# A nanobody against a GntR family regulator

The starting design is a nanobody that sits against a largely helical face of its target, a GntR family transcriptional regulator from Alphaproteobacteria. All structures and outcomes here are computed, and none comes from a binding measurement.

Target: MARKQDPNGEKTRPDEISQRIMADINAGVLRRGEWLKQIDLERRYDCTRIKVRDALAYLHSKRLVEHIPNRGYRVPEPDAVRESEIGEVRALLEAHAAADVIDQATDGDVARLRELAEAFREAAFNGTSFSQIEANYAFHAVLYGFCRNAVLRELMLDMRQQGPAAPVGQWQTLAQLQRATQDHFDIVDAIEQRDLNLLRRRIMAHIAGERRQEEKTDDA

Starting design: QVQLVESGGGLVQPGGSLRLSCAASGSISRFQVLGWYRQAPGEQRESVASMFLLGIIDYADSVKGRFTISRDNAKNTVALQMNSLKPEDTAVYYCHAARFIDGDELEYWGQGTQVTVSS

Predicted structure:
């Protein structure tokens, strides 16, 4: 059954062409760094120029494709150095904000966060890249909502918008999705225990698990 | 393989002070978490003081204002200054360090040093 569009004007469900493009990216048929030319996609999916244009704009709004001014759209390429640097900043901000989470979250909030972690698990194992993005955002938006400093909360949300979306970045394998799933539950467990030290460590581990390695690194 | 070795424990009267030191066999600048835990007989190990990124420091409520954690990167040591000691502070104190690689938390623990506060 088709979903209704949000009456406030935000699309909440990708159209068919967006889903097909994303499936081809996930399958490696459309490769990292590949230009997504209008005419090629019209032919590939047997659809109109307007449908391709709208699909590419939608995917770009979700950070699943890159738009290069005067050049067009392409499948994002990994930038492990930038992703690592973004992670360092996120670790600093989110570890600091963890105190507010412990102070502000009620038992009802813990239950809500656990429901959101379960929704991400469902999206990871049975959903699409779009449902994974939606579920992950819902979890972290609630978590950041406990931050008393509104500017810090806004900055943390902004930092999550840097770089490609997770399905084209750090969630390319089942193992990576399983790790992210477990990280969410570990964070909720730390909040339930009201253990600030543990919560900070679980947040830091989660962010570190989102980074890609540029080279094999074994510090042991 | 980083090794952590505590020193400075002992017997002290209530109201006294002790300074614990933790020497690392390698650079402590690579750790994102440095801290001290303690465990009294029959109790679970609890965090006493932790130092995180950008000088974020947490203390257990029971030790706030009495204990101070510090680090010396040149000497690769972490210290815990314990003032106004109480019998309730009696425990084995453990040095703790952690770093994060690809989502894995690599934790390092010392062998512990006994602190006993009694008259």
């Amino acid at each position: 059954m088709a979903r209704k569009q949000d009456p406030n004007g935000e699309k909440t469900r990708p159209d068919e062409i967006s889903q097909r493009i994303m499936a081809d990216i996930n399958a490696g048929v459309l490769r990292r760094g590949e230009w997504l030319k209008q005419i090629d996609l019209e032919r590939r999916y047997d659809c109109t120029r307007i449908k391709v244009r709208d699909a590419l704009a939608y995917l770009h709004s979700k950070r699943l494709v890159e738009h290069i001014p005067n050049r067009g759209y392409r499948v994002p390429e990994p930038d492990a150095v930038r992703e690592s640097e973004i992670g360092e900043v996120r670790a600093l901000l989110e570890a600091h904000a963890a105190a507010d989470v412990i102070d502000q979250a009620t038992d009802g909030d813990v239950a809500r966060l656990r429901e959101l972690a379960e929704a991400f698990r469902e999206a990871a194992f049975n959903g699409t890249s779009f449902s994974q993005i939606e579920a992950n955002y819902a979890f972290h938006a609630v978590l950041y909502g406990f931050c008393r400093n509104a500017v810090l909360r806004e900055l943390m949300l902004d930092m999550r918008q840097q770089g490609p979306a997770a399905p084209v970045g750090q969630w390319q394998t089942l193992a990576q999705l399983q790790r992210a799933t477990q990280d969410h539950f570990d964070i909720v467990d730390a909040i339930e225990q009201r253990d600030l030290n543990l919560l900070r460590r679980r947040i830091m581990a989660h962010i570190a698990g989102e980074r890609r390695q540029e080279e094999k690194t074994d510090d042991a | 393989q980083v090794q952590l070795v505590e020193s400075g424990g002992g017997l002290v009267q209530p109201g006294g002070s002790l300074r614990l030191s933790c020497a690392a066999s390698g650079s402590i600048s690579r750790f994102q978490v440095l801290g001290w835990y303690r465990q009294a007989p029959g109790e679970q190990r609890e965090s006493v003081a932790s130092m995180f990124l950008l000088g974020i420091i947490d203390y257990a409520d029971s030790v706030k204002g009495r204990f101070t954690i510090s680090r010396d990167n040149a000497k690769n040591t972490v210290a815990l200054q314990m003032n106004s000691l109480k019998p309730e502070d009696t425990a084995v104190y453990y040095c703790h360090a952690a770093r994060f690689i690809d989502g894995d938390e690599l934790e390092y623990w010392g062998q512990g040093t006994q602190v006993t506060v009694s008259s």

Numbering is sequential along each chain and follows no antibody scheme. The binder's CDR2 loop lays hydrophobic side chains against target Ala91, Leu92, His96 and Met204. Binder Tyr37 and Ser50 hydrogen-bond to target Asn197, while binder Asp58, Glu105 and Glu107 form salt bridges with target arginines 200 to 202.

Every mutation is in the binder. Each mutant is built from, and compared with, the working design, meaning the best so far.

## The CDR2 and CDR3 loops

Phe52 in CDR2 rests against target Asn197 and Arg200. Would p.Phe52Trp be a gain or a loss for binding?

Result: A predicted loss. The mutant cannot be placed reliably on the target, so contacts offer no explanation, and Phe52 stays.

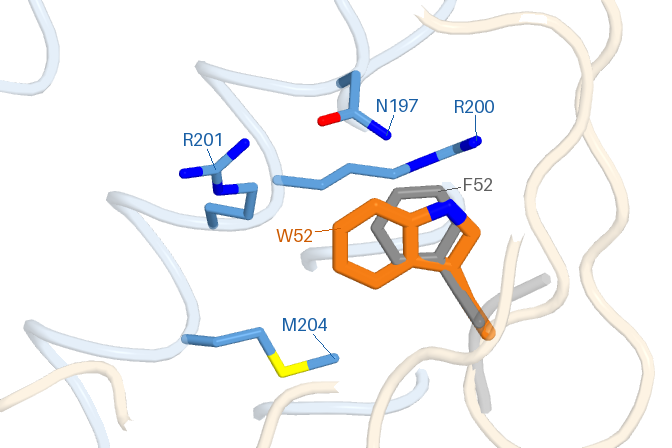
The site of p.Phe52Trp near target Asn197, Arg200, Arg201 and Met204, with the old side chain gray, the new one orange and target residues blue. In every panel, a dashed line is a polar contact in that particular model; only those that persist from model to model count as bonds in the text.

Gly103 in CDR3 grazes target Arg179, Ala205, Ala208 and Gly209. Does binding drop with p.Gly103Asn?

Result: Yes, it is predicted to drop, and no dependable pose emerges. Glycine may be kept here because a side chain lacks room or restricts the loop's backbone.

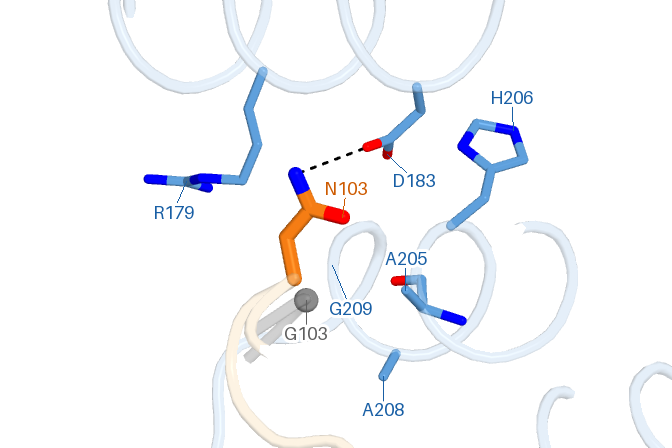
The site of p.Gly103Asn near target Arg179, Ala205, Ala208 and Gly209.

Phe100 in CDR3 covers target Arg201, Met204 and Ala205. In which direction does p.Phe100Ile shift affinity?

Result: Neither; predicted affinity is about unchanged. Ile100 keeps the Met204 and Ala205 contacts, and the binder's His96 now lies against target Arg201. A nonaromatic hydrophobic residue seems sufficient, but Phe100 stays.

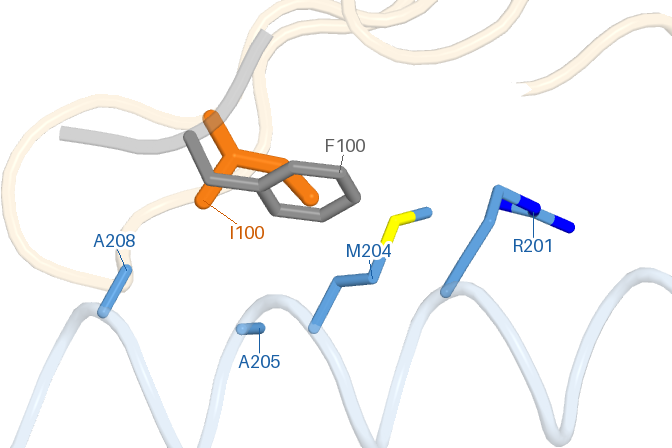
The site of p.Phe100Ile near target Arg201, Met204 and Ala205.

Its neighbor Ile101 has no lasting target contact. Is p.Ile101Leu likely to strengthen binding?

Result: No, it is predicted to be neutral and is not adopted. Leu101 meets target Asp218 and binder Asp102 meets target Arg212, but these peripheral contacts apparently add little.

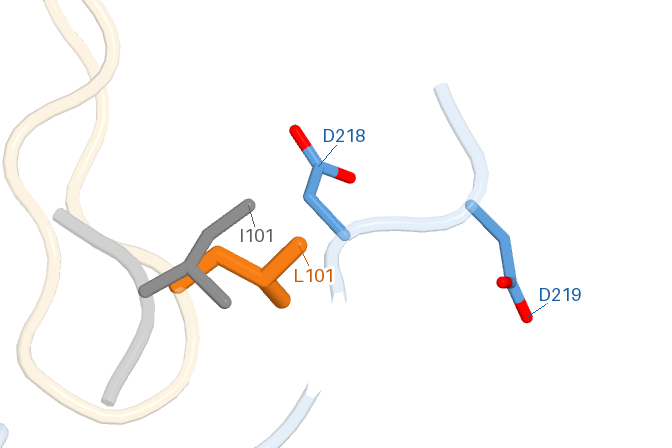
The site of p.Ile101Leu near target Asp218 and Asp219.

## CDR2 against the helices

Leu54 leans on target Leu92. Would p.Leu54Gly be a gain or a loss?

Result: A predicted gain, and this mutant becomes the working design. Gly54 only brushes Leu92, so added contact at this position is not the reason. Glycine may let the CDR2 turn adopt a more comfortable shape.

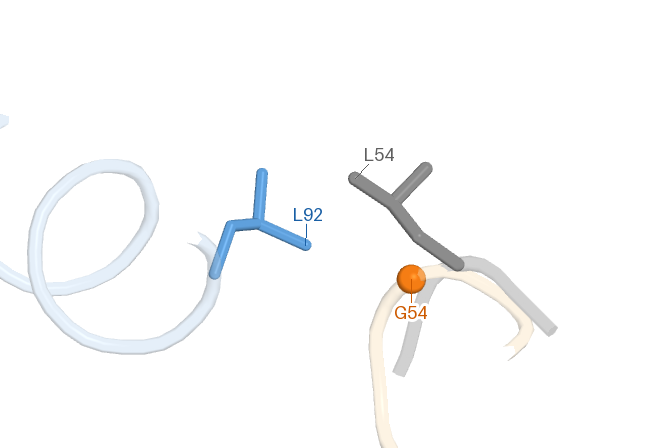
The site of p.Leu54Gly beside target Leu92.

Phe52 now contacts target Met204 as well as Asn197 and Arg200. Does binding drop with p.Phe52Trp in this setting?

Result: Yes, modelled binding drops, and Phe52 stays. Trp52 also reaches target Arg201, and binder Arg30 meets target Asp218, but Ser50 loses its hydrogen bond to target Asn197. The larger ring may fit poorly with its present neighbors.

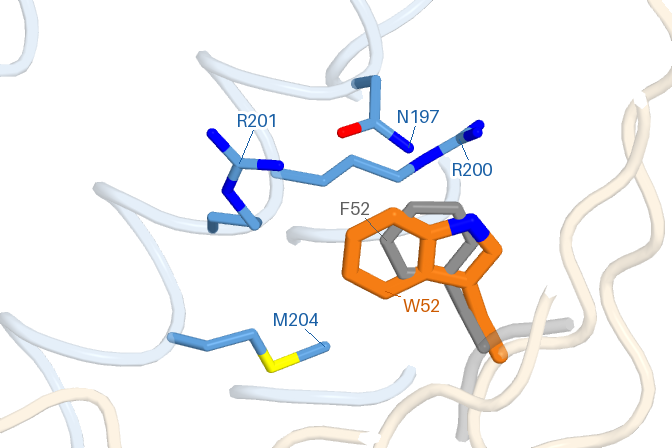
The site of p.Phe52Trp among target Asn197, Arg200, Arg201 and Met204.

Starting from the same Phe52 contacts, which way does p.Phe52Tyr shift affinity?

Result: Downward, by prediction, so it is discarded. Tyr52 hydrogen-bonds to target Asn197 and still lies on Arg200, but leaves Met204. The polar bond may not repay the lost hydrophobic contact.

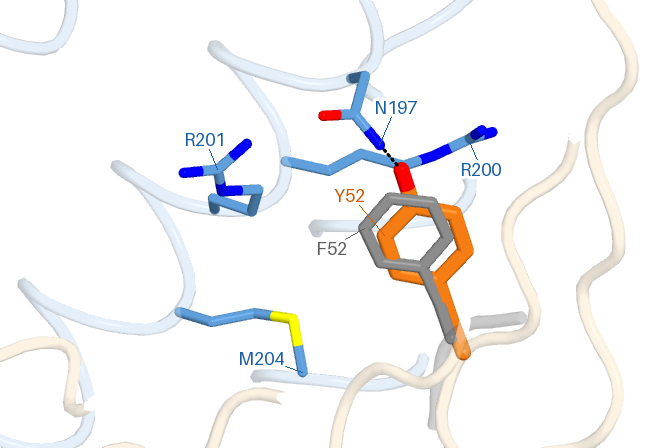
The site of p.Phe52Tyr among target Asn197, Arg200, Arg201 and Met204.

Leu53 touches target Leu92, and Ile56 touches target Ala95 and His96. Is p.Leu53Pro together with p.Ile56Lys likely to strengthen binding?

Result: No, the pair probably weakens it, and neither is kept. Pro53 contacts target Leu92 and Met204, Lys56 hydrogen-bonds to target His96, and binder Gln32 meets Met204. However, binder Asp58 loses its salt bridge to target Arg200. A lysine near that arginine could be unfavorable, though this mutant cannot separate the two mutations.

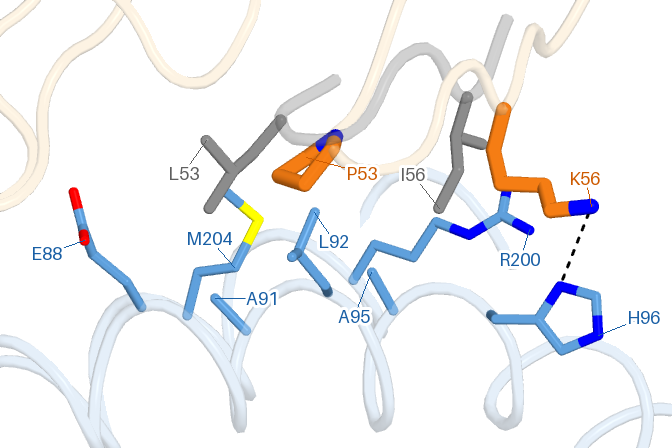
The sites of p.Leu53Pro and p.Ile56Lys near target Leu92, Ala95, His96, Arg200 and Met204.

## The acidic end of CDR3

Glu105 lies along target Arg201 and forms salt bridges with it and Arg202. Would p.Glu105Gln be a gain or a loss?

Result: A predicted loss, so Glu105 stays. Gln105 forms neither bridge and merely skims target Ala205. Since glutamine is similar in size but neutral, the charge is probably what matters.

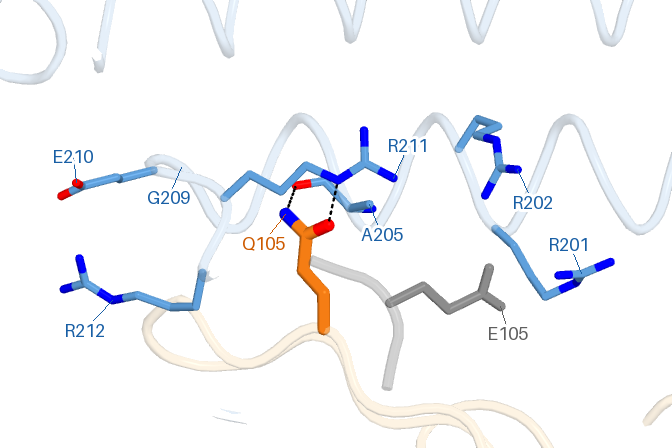
The site of p.Glu105Gln near target Arg201, Arg202 and Ala205.

Glu107 also pairs with target Arg201. Does binding drop with p.Glu107Tyr?

Result: Yes, predicted binding drops sharply, and the mutant is discarded. Without a reliable pose, it is unclear whether the lost charge or the bulky ring is responsible.

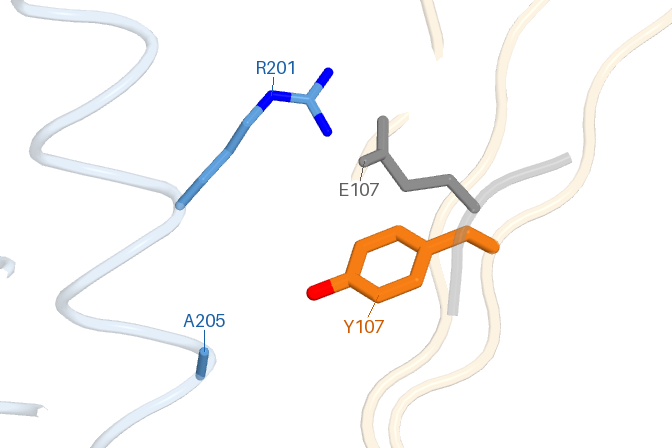
The site of p.Glu107Tyr near target Arg201 and Ala205.

## Around target Asn197 and Arg201

Ser50 hydrogen-bonds to target Asn197, while Phe52 contacts target Asn197, Arg200 and Met204. Which way does p.Ser50Leu with p.Phe52Trp shift affinity?

Result: Upward; affinity likely rises, and both mutations enter the working design. Trp52 adds target Arg201 to its contacts, while Leu50 lightly touches Asn197 and Arg201. Binder His96 now hydrogen-bonds to Arg201, and Gly103 bonds backbone to backbone with target Ala208. The salt bridges from Glu105 to target Arg202 and from Glu107 to Arg201 disappear.

Trp52 alone fares worse on the same background, so the gain depends on Leu50. Leucine may give the large ring a more suitable hydrophobic neighbor, but it is not tested alone.

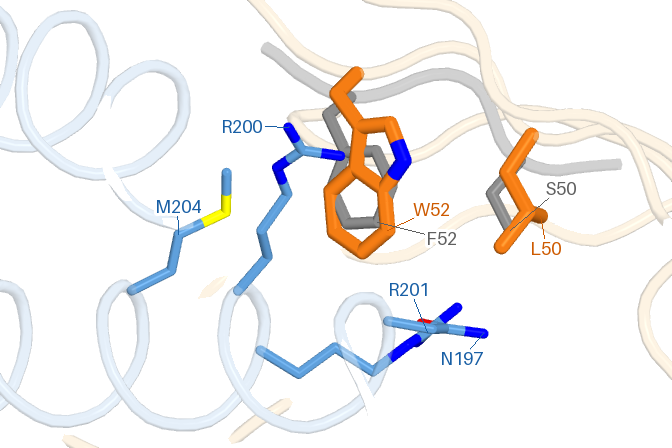
The sites of p.Ser50Leu and p.Phe52Trp near target Asn197, Arg200, Arg201 and Met204.

Ala98 in CDR3 grazes target Arg201, and the Gly103 backbone hydrogen-bonds to target Arg179 and Ala208. Is p.Ala98Val with p.Gly103Leu likely to strengthen binding?

Result: No, it is predicted to weaken it greatly, with no trustworthy pose, and both are rejected. Either mutation could be responsible, although the outcome agrees with the earlier hint that position 103 prefers glycine.

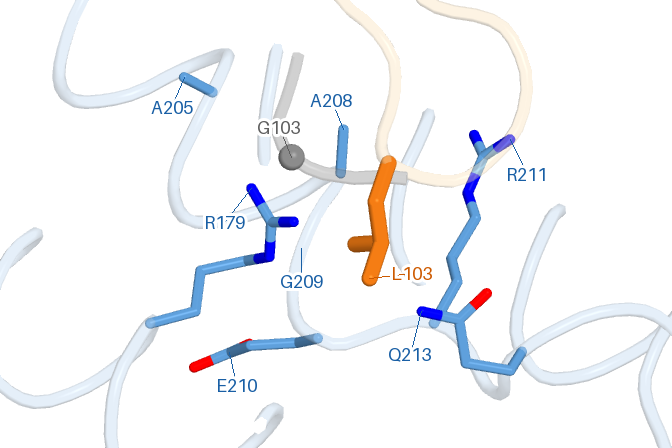
The site of p.Gly103Leu, with the mutant laid onto the working design's pose, near target Arg179, Ala205, Ala208 and Gly209.

Glu105 still lies along target Arg201 and pairs with its charge. Would p.Glu105Ser be a gain or a loss?

Result: A large predicted loss, so Glu105 remains. Ser105 makes no steady contact. Binder Tyr37 loses its hydrogen bond to target Asn197, and Gly103 its bond to target Ala208. Binder Ser47 and Leu50 engage Asn197 and Glu107 regains target Arg201, without making up the difference. Serine probably lacks both the charge and the reach needed.

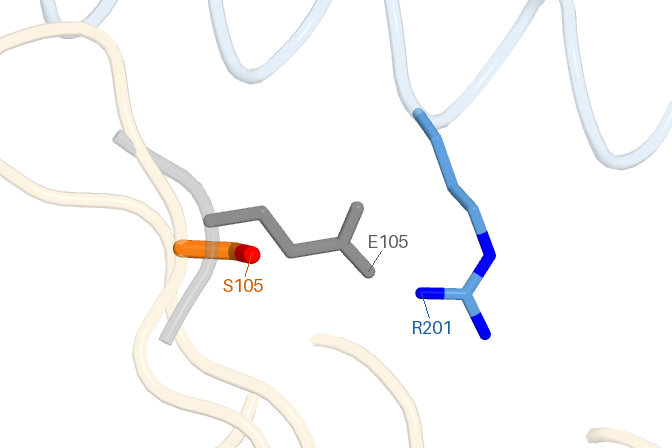
The site of p.Glu105Ser beside target Arg201.

## The edges of the interface

Leu53 now nestles against target Ala91, Leu92 and Met204. Does binding drop with p.Leu53Pro alone?

Result: No, predicted binding climbs, and Pro53 joins the working design. It keeps the same partners, while Gly103 loses its backbone bond to target Ala208. The contacts do not explain the gain, but proline may stiffen CDR2 in a useful shape. This casts suspicion on Lys56 in the earlier pair, although the background differs.

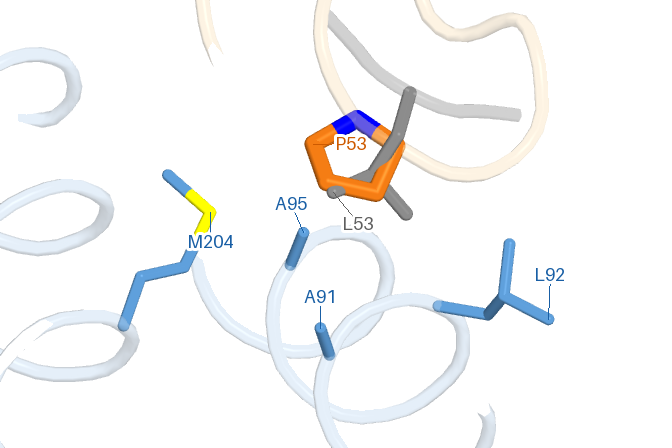
The site of p.Leu53Pro near target Ala91, Leu92 and Met204.

In CDR3, Arg99 has no stable contact, and Asp102 brushes target Arg179, Ala208, Gly209 and Gln213. Which way does p.Arg99Lys with p.Asp102Gly shift affinity?

Result: Neither way; affinity is likely about the same, and the pair is not adopted. Lys99 grazes target Asp219, and Gly102 keeps the light contacts except with Gln213. Neither side chain appears to contribute much.

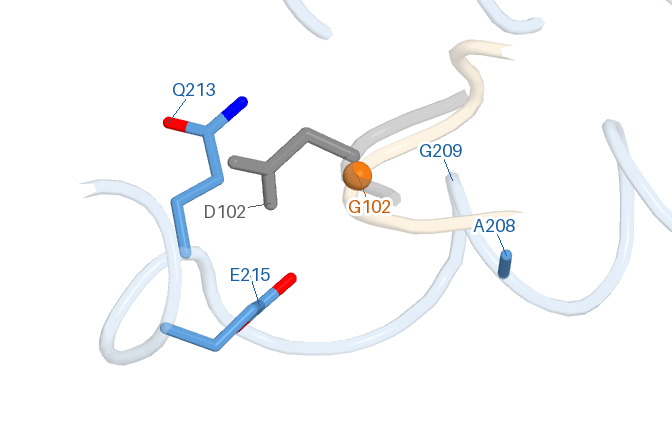
The site of p.Asp102Gly near target Ala208, Gly209 and Gln213.

Arg30 in CDR1 has no regular partner, and Glu107 now only skims target Arg201. Is p.Arg30Lys with p.Glu107Asp likely to strengthen binding?

Result: No, it is probably neutral, and the working design stands. Lys30 forms a salt bridge with target Asp218, and Asp107 one with target Arg201. Exposed ion pairs may gain little over their interactions with water.

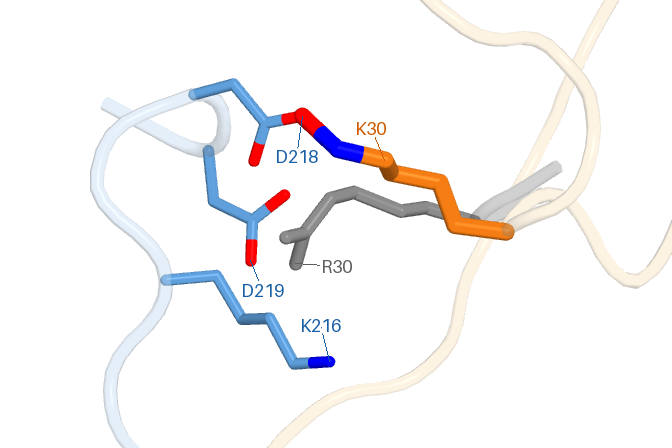
The site of p.Arg30Lys near target Lys216, Asp218 and Asp219.

## What this target wants

The best design carries p.Ser50Leu, p.Phe52Trp, p.Leu53Pro and p.Leu54Gly, all in CDR2. Its predicted binding is far better than that of the starting design, with moderate confidence in the modelled interface.

Final design: QVQLVESGGGLVQPGGSLRLSCAASGSISRFQVLGWYRQAPGEQRESVALMWPGGIIDYADSVKGRFTISRDNAKNTVALQMNSLKPEDTAVYYCHAARFIDGDELEYWGQGTQVTVSS

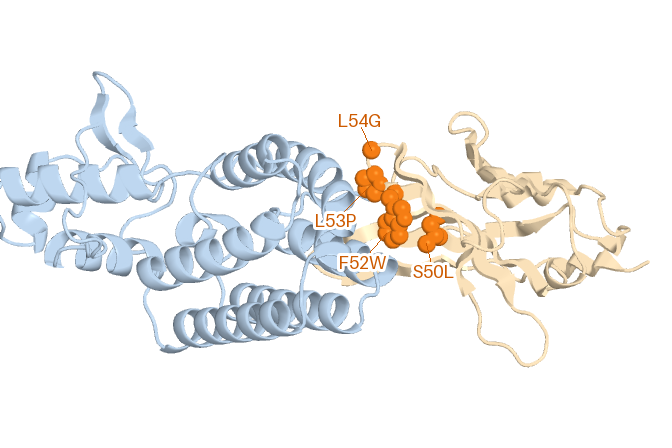
The whole final complex, with the target pale blue, the binder pale orange and side chains that differ from the start shown as orange spheres.

The predictions favor hydrophobic cover over target Met204 and the nearby helical surface. Binder Trp52 supplies it when accompanied by Leu50, followed by Pro53 and a flexible Gly54. Ile56 covers target Ala95 and His96, and binder position 100 accepts phenylalanine or isoleucine.

They also favor acidic and hydrogen-bonding partners for the target's arginines. Binder Glu105 pairs with Arg201, and both replacements tried for it weaken predicted binding. Binder Asp58 pairs with Arg200, binder Tyr37 and His96 hydrogen-bond to Arg201, and Tyr37 also holds target Asn197.

In the binder, the predictions argue against a side chain at 103, tyrosine at 52 or 107, Trp52 alongside Ser50, and possibly lysine at 56. Extra contacts at the rim, such as those to target Asp218, bring no clear predicted benefit.